# Sequence changes in an antibody Fv modelled against HigA

Target, the HigA antitoxin from Pseudomonadota: MHMHNPAHPGEILAGWLADLGTSITAFAAHIGLSRVLVSRILHAKAGITADTDLRLSDALGTTPGYWLRIQGQYDLWQASQNDRPVIERLAA

Starting Fv, heavy and light variable domains: VH: QVQLVQSGAEVKKPGSSVKVSCKASGGRFSHKVISWVRQAPGQGLEWMGGILLVFDETNYAQKFQGRVTITADESTSTAYMELSSLRSEDTAVYYCARARSLGPGMLIVVWGQGTTVTVSS VL: QSVLTQPPSVSEAPRQRVTISCSGSSSNIGSYGVNWYQQLPGKAPKLLIYYNNNRLSGVSDRFSGSKSGTSASLAISGLQSEDEADYYCAAGDSILDGVVFGGGTQLTVL

Modelled complex:
């Protein structure tokens, strides 16, 4: 459970694209998303939605949900680093 | 430049085990699949299995199920493949490789230099 | 023996064109497409073509790939002596839940 400081999925995706030599513009066109959105994802300025996960799944051969799981780990850790209210265990 | 560097050649006796290491450099290790493929002398490529570190998931080819163990250490960016109960037909070059996903959509992108394992009495 | 079927060898003269076939099934090439690897003598394999027809950055445009149904082809035009190598097709397979390779094709440039 305790992934410490997990990577934003955009960082991982950027590595995949670099390995294949694919430009942001070409990749965005291929998956039918704007270059701006893809760039924001790659720079950790936007998260990966379910729709984006499915587009990435088709393009890169990942199992549906692969990118969403990385996003969830990232979001959970980021939230855990914020000031959090004290919430008591619910009495039975 | 991303590279995979494997441990050196090994000579083993039948019935023993071998553990080959694969150190990744130049990239983020934990979110990639490390796959293992072997090639017997004069033979083709044979996928053995792989590990997806970020989810702590492994997948083994049926042929090696029960004899192969694939592990990884994120802190050293190193993956390991251990093959037990060695036989002469396990003599091969063992490659580690970086891949995209663990499942059937897997794309192997980068290969290590290979580790020769010789099993002889 | 190999799940994917390739001819064991092909040969052709310099500057000519050769194709290498790869035959699979609906559970592999039909569902996941095909990737192509080059293995020079004594070297590790190298990715050339991914997902049927996409050339990896840095790979010569003399290499091209195609897929039709459950079959695929790698074409190499303008053959050069440095193209002599073993070539492997590979695909995912939903029944085996993993990766399958062809038996390899030895290319000779005469």
């Amino acid at each position: 459970m305790h992934m410490h400081n997990p990577a934003h999925p955009g960082e991982i995706l950027a590595g995949w694209l670099a390995d294949l030599g694919t430009s942001i513009t070409a990749f965005a066109a291929h998956i039918g998303l704007s270059r701006v959105l893809v760039s924001r994802i790659l720079h950790a300025k936007a998260g990966i939605t379910a729709d984006t996960d499915l587009r990435l799944s088709d393009a890169l051969g990942t199992t549906p949900g692969y990118w969403l799981r990385i996003q969830g780990q990232y979001d959970l850790w980021q939230a855990s680093q914020n000031d959090r209210p004290v919430i008591e265990r619910l009495a039975a | 430049q991303v590279q995979l560097v494997q441990s050196g050649a090994e000579v083993k006796k039948p019935g023993s085990s071998v553990k080959v290491s694969c150190k990744a450099s130049g990239g983020r290790f934990s979110h990639k699949v490390i796959s293992w493929v072997r090639q017997a002398p004069g033979q083709g490529l044979e996928w053995m299995g792989g590990i997806l570190l970020v989810f702590d998931e492994t997948n083994y080819a049926q042929k090696f199920q029960g004899r192969v163990t694939i592990t990884a250490d994120e802190s050293t960016s190193t993956a390991y493949m251990e093959l037990s109960s060695l036989r002469s037909e396990d003599t091969a070059v063992y490659y580690c490789a970086r891949a995209r996903s663990l499942g059937p959509g897997m794309l192997i992108v980068v290969w290590g230099q290979g580790t020769t394992v010789t099993v002889s009495s | 023996q190999s799940v994917l079927t390739q001819p064991p060898s092909v040969s052709e003269a310099p500057r000519q064109r050769v194709t290498i076939s790869c035959s699979g099934s609906s559970s592999n090439i039909g569902s996941y497409g095909v990737n192509w690897y080059q293995q020079l003598p004594g070297k590790a394999p190298k990715l050339l073509i991914y997902y049927n027809n996409n050339r990896l950055s840095g790979v010569s445009d003399r290499f091209s790939g195609s897929k039709s149904g459950t079959s695929a082809s790698l074409a190499i035009s303008g053959l050069q002596s440095e193209d002599e190598a073993d070539y492997y097709c590979a695909a995912g397979d939903s029944i085996l839940d993993g990766v399958v390779f062809g038996g390899g094709t030895q290319l000779t440039v005469l």

The site combined helical stretches of HigA (Glu11 to Leu20, Ser57 to Leu60 and Tyr66 to Gln73) with the N-terminal segment and the loops at Gly21 and Gly61 to Thr63. Antibody residues are prefixed H: or L: and numbered sequentially along each chain; unprefixed residues belong to HigA.

All structures were computed, and the effect of each change was inferred from them rather than measured. Each variant was compared with the working design, the best so far. Initially this was the starting Fv, which the prediction could not place reliably on the target.

## 1. H:S101G

The change examined here was H:S101G, and predicted binding was essentially unaffected. Glycine removed a hydroxyl-bearing side chain from CDR-H3 and allowed more backbone freedom. Neither design had a dependable pose, so the comparison said little about this position's role. H:Ser101 was retained.

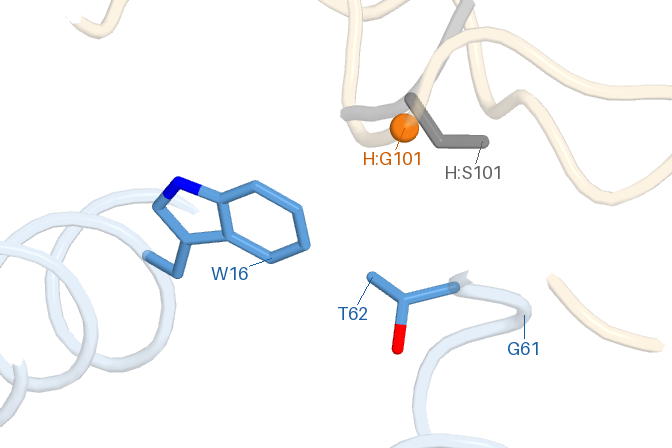
H:S101G near Trp16, Gly61 and Thr62, with the old side chain in gray, the new residue in orange and target residues in blue. These views use one predicted model apiece and draw its polar contacts as dashes; the description keeps to bonds found in a majority of the models.

## 2. H:V54I

When H:V54I was applied, modelled binding stayed about flat. Isoleucine kept the branched, hydrophobic character of this CDR-H2 residue while adding one carbon. The Fv's placement remained uncertain, and the change was not adopted.

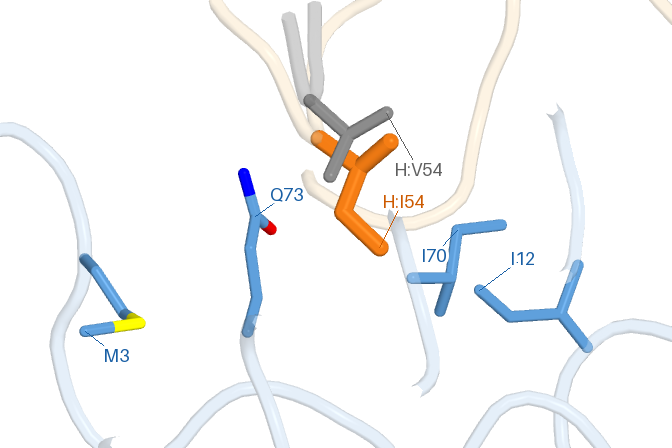
H:V54I with target residues Met3, Ile12, Ile70 and Gln73.

## 3. L:Y50H

Set against the working design, L:Y50H was predicted to be roughly equivalent. A smaller, more polar ring replaced the framework tyrosine just before CDR-L2. No contacts could be assigned with confidence to either residue, and L:Tyr50 stayed.

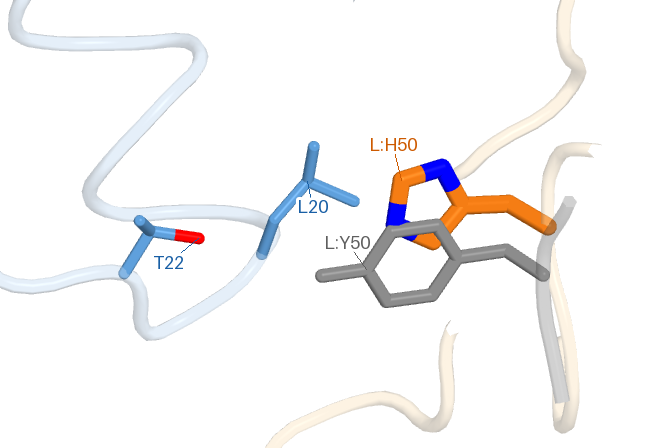
L:Y50H beside Leu20 and Thr22 of the target.

## 4. H:V109A

Predicted affinity after H:V109A stood below that of the working design. Alanine removed two methyl groups from CDR-H3, possibly surface useful for supporting the loop or meeting HigA. With both poses unresolved, contacts could not explain the decline. The starting sequence remained the working design.

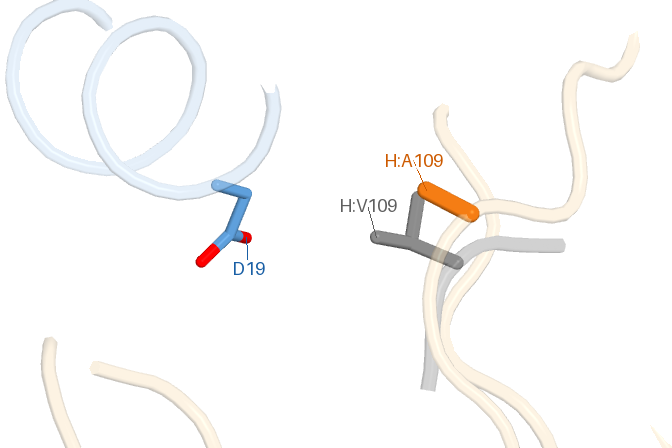
H:V109A alongside target residue Asp19.

## 5. H:R28Q

With H:R28Q, predicted recognition of the target improved. The Fv now had an interpretable pose, in which H:Gln28 of CDR-H1 hydrogen-bonded to the backbone of Glu11 and Ile12 and lay against Ile12.

Glutamine is shorter than arginine and uncharged, and its amide can both donate and accept hydrogen bonds. This may have suited a close approach to the main chain beside a hydrophobic residue. The variant became the working design.

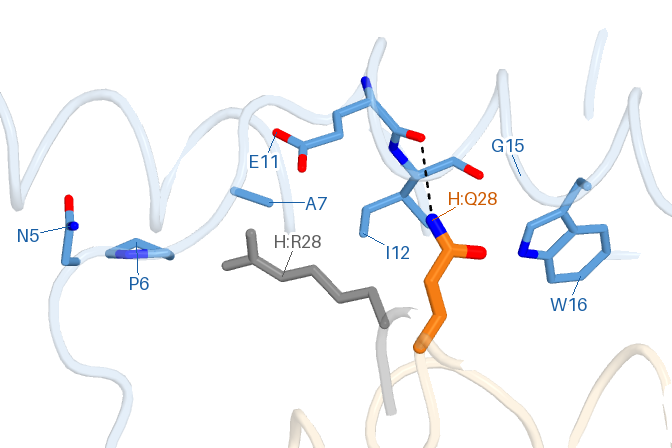
H:R28Q among target residues including Ala7, Glu11, Ile12 and Trp16.

## 6. H:F55Y

For the H:F55Y variant, binding was expected to fall sharply relative to the working design. H:Phe55 of CDR-H2 had rested against Tyr66, Arg69, Ile70 and Gln73, along one side of a helix. With tyrosine, no reliable pose remained. The ring apparently occupied a close-fitting patch where an added hydroxyl lacked either room or a polar partner. Phenylalanine was kept.

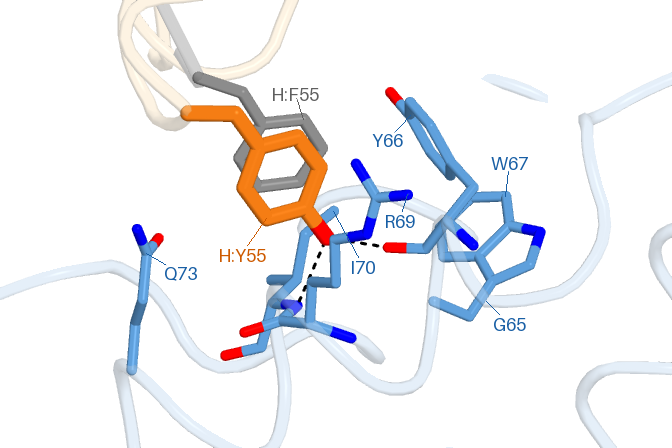
H:F55Y at the target helix bearing Tyr66, Arg69, Ile70 and Gln73.

## 7. H:D56V

H:D56V was examined next, and it greatly diminished predicted binding. H:Asp56, also in CDR-H2, had touched Met1 and formed a hydrogen bond to its backbone. Valine has no side-chain group able to make that bond, which may be why the Fv could no longer be positioned with confidence. The change was discarded.

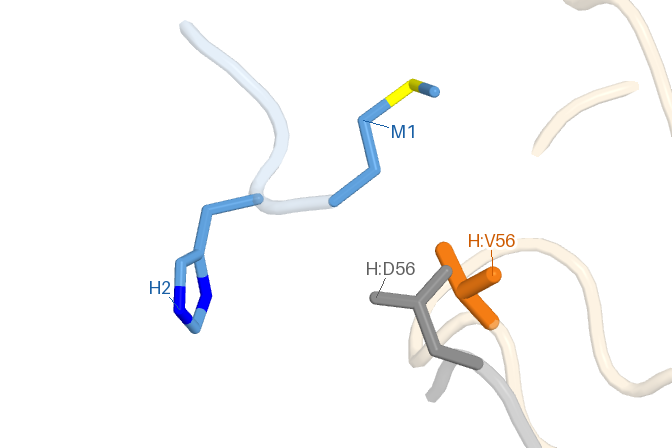
H:D56V next to Met1 and His2 of the target.

## 8. H:D56Y

When H:D56Y was introduced, modelled binding went down steeply. The pose that had placed H:Asp56 against Met1 became uncertain. Tyrosine can form hydrogen bonds, but its hydroxyl sits at the far end of a bulky, neutral ring and was probably a poor substitute for a compact carboxylate. Aspartate remained in place.

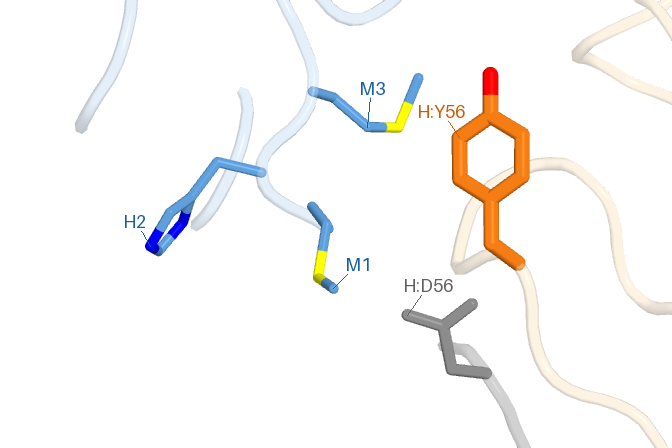
H:D56Y with target residues Met1, His2 and Met3.

## 9. H:L53F

Compared with the working design, H:L53F was predicted to be far worse. H:Leu53 had only grazed Met1, yet the phenylalanine variant had no trustworthy pose. The loss of so light a contact did not explain the result. A larger, rigid side chain may instead have disturbed CDR-H2 and its neighbouring contact residues. Leucine was retained.

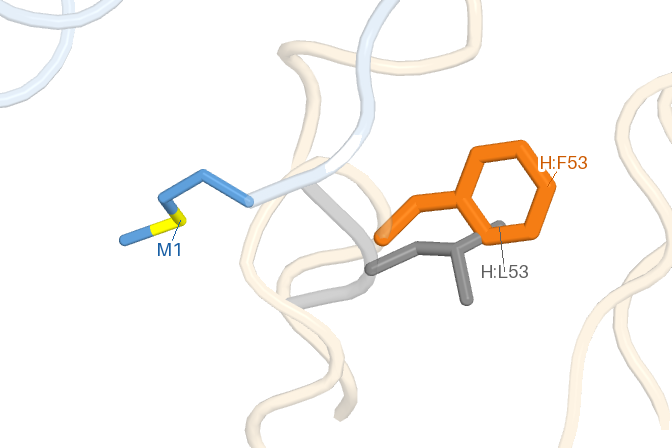
H:L53F near target residue Met1.

## 10. H:S101V

Computed affinity after H:S101V lay below that of the working design. The side chain of H:Ser101 had hydrogen-bonded to the backbone of Gly61 and sat against Thr62; with valine, the placement was unreliable. Valine lacks the hydroxyl and adds a branch, either of which could have hindered approach to this loop. The neutral glycine result in variant 1 came before any pose was established, so it had not tested these contacts. Serine was kept.

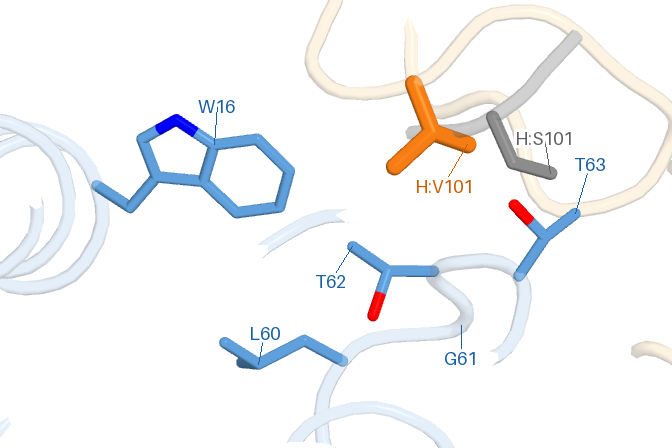
H:S101V beside Trp16 and the target segment from Leu60 to Thr63.

## 11. H:D56M

With H:D56M, predicted recognition deteriorated markedly. The hydrogen bond and contact that H:Asp56 had made with Met1 gave way to an unresolved pose. Branched, aromatic and now flexible replacements had all fared badly, suggesting a need for aspartate's short, charged side chain, whether for the target contact or for the loop's own shape. The working design was unchanged.

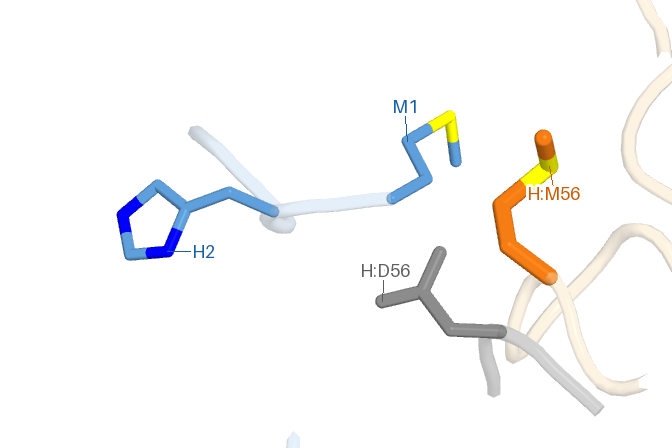
H:D56M laid onto the earlier design's pose, with target residues Met1 and His2.

## 12. H:V54Q

Binding of the H:V54Q variant was expected to decrease greatly. H:Val54 had nestled against Met3, whereas the glutamine variant could not be placed dependably. A longer, polar side chain was probably ill suited to this nonpolar contact. That reading also fitted the neutral isoleucine result, although isoleucine had been tried in a design without a settled pose. Valine stayed.

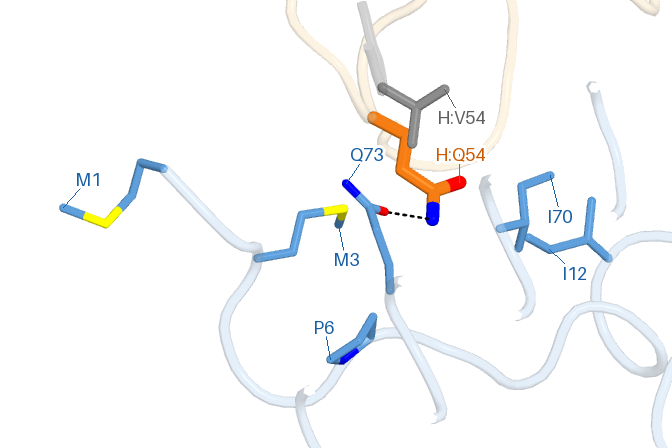
H:V54Q among target residues including Met3, Pro6, Ile12 and Ile70.

## 13. H:F55W

Here H:F55W was examined, and predicted binding was much reduced. The fit of H:Phe55 against Tyr66, Arg69, Ile70 and Gln73 was lost along with a well-defined pose. Like tyrosine, tryptophan adds both bulk and a polar group. Together the two results suggested that this patch favored a plain phenyl ring, which was again retained.

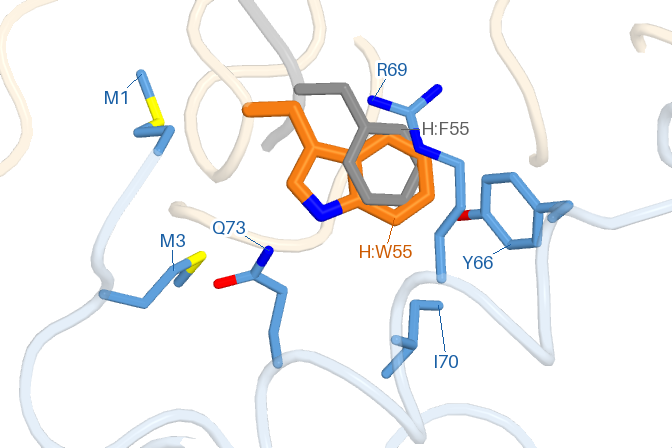
H:F55W with target residues including Tyr66, Arg69, Ile70 and Gln73.

## 14. H:R100H

When H:R100H was applied, modelled binding rose substantially. H:Arg100 of CDR-H3 had lain against Trp16 and Leu20 and hydrogen-bonded to the backbone of Leu60. H:His100 kept both nonpolar contacts, but met Asp19 and hydrogen-bonded to it instead. A compact ring with polar nitrogens plausibly suited a helix presenting an aromatic side chain next to a carboxylate.

The pose also shifted, so the gain may not have been purely local. New contacts joined H:His31 to Ala7, H:Val54 to Ile70 and H:Val109 to Asp19. H:Gln28 lost its bond to the Glu11 backbone and its packing with Ile12, and the backbone of H:His31 lost a bond to Tyr66. The working design became H:R28Q+H:R100H.

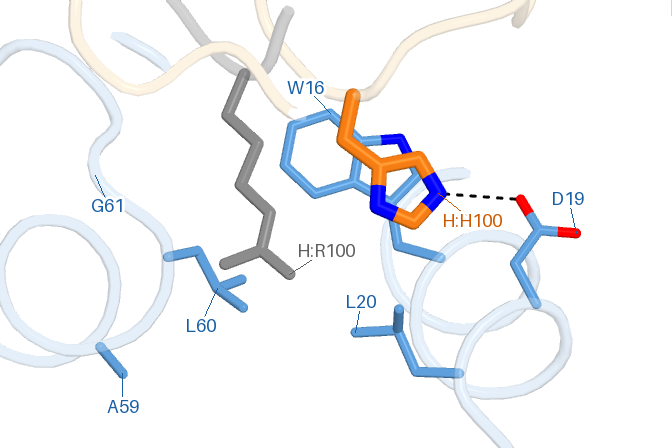
H:R100H among target residues including Trp16, Asp19, Leu20 and Leu60.

## 15. H:L102T

Relative to the working design, H:L102T was predicted to be better. H:Leu102 had made no consistent contact with HigA. H:Thr102 settled against Trp16 and Thr62, and its main chain hydrogen-bonded to that of Thr63. Because this bond did not use the threonine hydroxyl, the benefit may have come from a shorter side chain letting CDR-H3 approach the target loop.

The pose moved again. H:His31 exchanged Ile12 for Pro6, H:Asp56 reached Met3, and the backbone of H:Val54 bonded to Gln73. H:Leu52 left Tyr66, and H:His100 lost its packing with Asp19 while keeping the hydrogen bond. The change was carried forward.

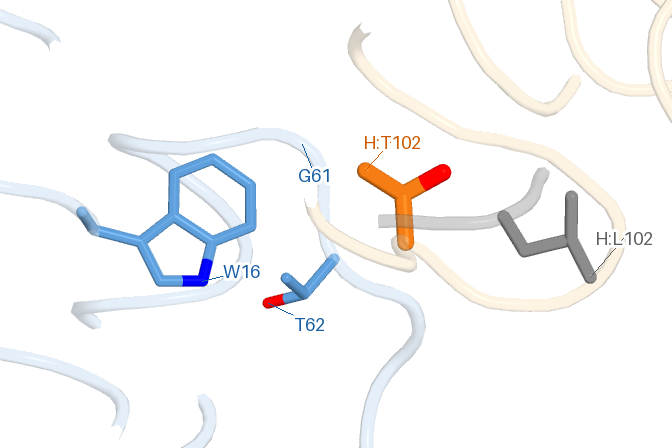
H:L102T with target residues Trp16, Gly61 and Thr62.

## 16. H:S101G

Predicted affinity after H:S101G, now made in this altered background, stood below that of the working design. H:Ser101 had lain against Tyr66 and bonded to it through the antibody backbone. Glycine only brushed Trp16 and Tyr66. H:His31 moved from Pro6 to Glu11 and Ile12, and H:Thr102 gained Tyr66, while H:Val54 lost Ile12 and H:Asp56 lost Met3.

Glycine can still form backbone bonds, so the decline may have reflected lost packing and a looser loop. The same change had been neutral when there was no established pose to disturb. Serine was retained.

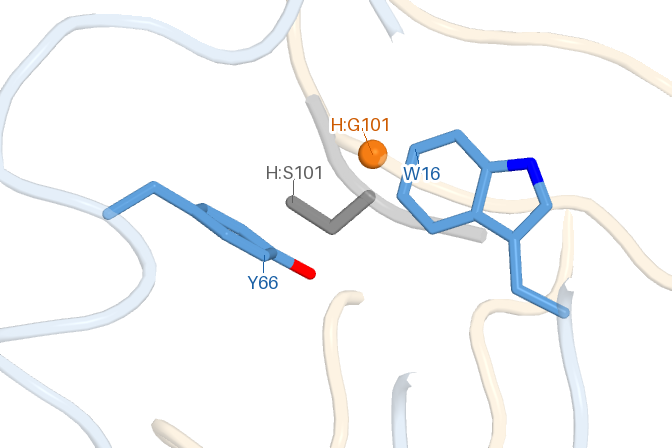
H:S101G beside target residues Trp16 and Tyr66.

## Final design and preferences of the site

The best design overall, H:R28Q+H:R100H+H:L102T, had a confidently modelled interface and was predicted to bind far better than the starting Fv.

Final sequence: VH: QVQLVQSGAEVKKPGSSVKVSCKASGGQFSHKVISWVRQAPGQGLEWMGGILLVFDETNYAQKFQGRVTITADESTSTAYMELSSLRSEDTAVYYCARAHSTGPGMLIVVWGQGTTVTVSS VL: QSVLTQPPSVSEAPRQRVTISCSGSSSNIGSYGVNWYQQLPGKAPKLLIYYNNNRLSGVSDRFSGSKSGTSASLAISGLQSEDEADYYCAAGDSILDGVVFGGGTQLTVL

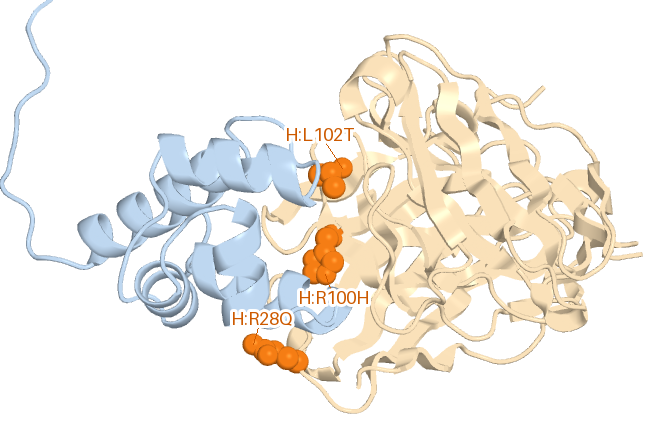
The final complex, with HigA in pale blue, the Fv in pale orange and side chains differing from the start as orange spheres.

The predictions favored compact CDR-H3 side chains around Trp16 and Asp19. Histidine at H:100 lay against Gly15 and Trp16 and bonded to Asp19, serine at H:101 engaged Tyr66, and threonine at H:102 met Trp16, Thr62 and Thr63. H:Arg98 formed a salt bridge with Asp19, while H:Leu107 contacted Trp16 and H:Val109 contacted Asp19.

In CDR-H2, they favored a small hydrophobic residue at H:54 against Ile12 and Ile70, phenylalanine at H:55 along the Tyr66 to Gln73 helix, and aspartate at H:56, which ended beside Met3. H:Glu57 paired with Arg69. Glutamine at H:28 had helped establish a pose but was not among the final contacts, whereas H:His31 covered Pro6 and Ala7.

The light chain completed the interface, with L:Tyr32 on Thr63, L:Tyr50 and L:Leu56 on Leu20, L:Tyr51 on Leu60 and Gly61, and L:Ser57 on Gly21. Its preferences remained largely untested.

The predictions argued most strongly against larger aromatics at H:55, phenylalanine at H:53, glutamine at H:54 and largely nonpolar replacements at H:56. They also disfavored alanine at H:109 and, once a pose was established, valine or glycine at H:101.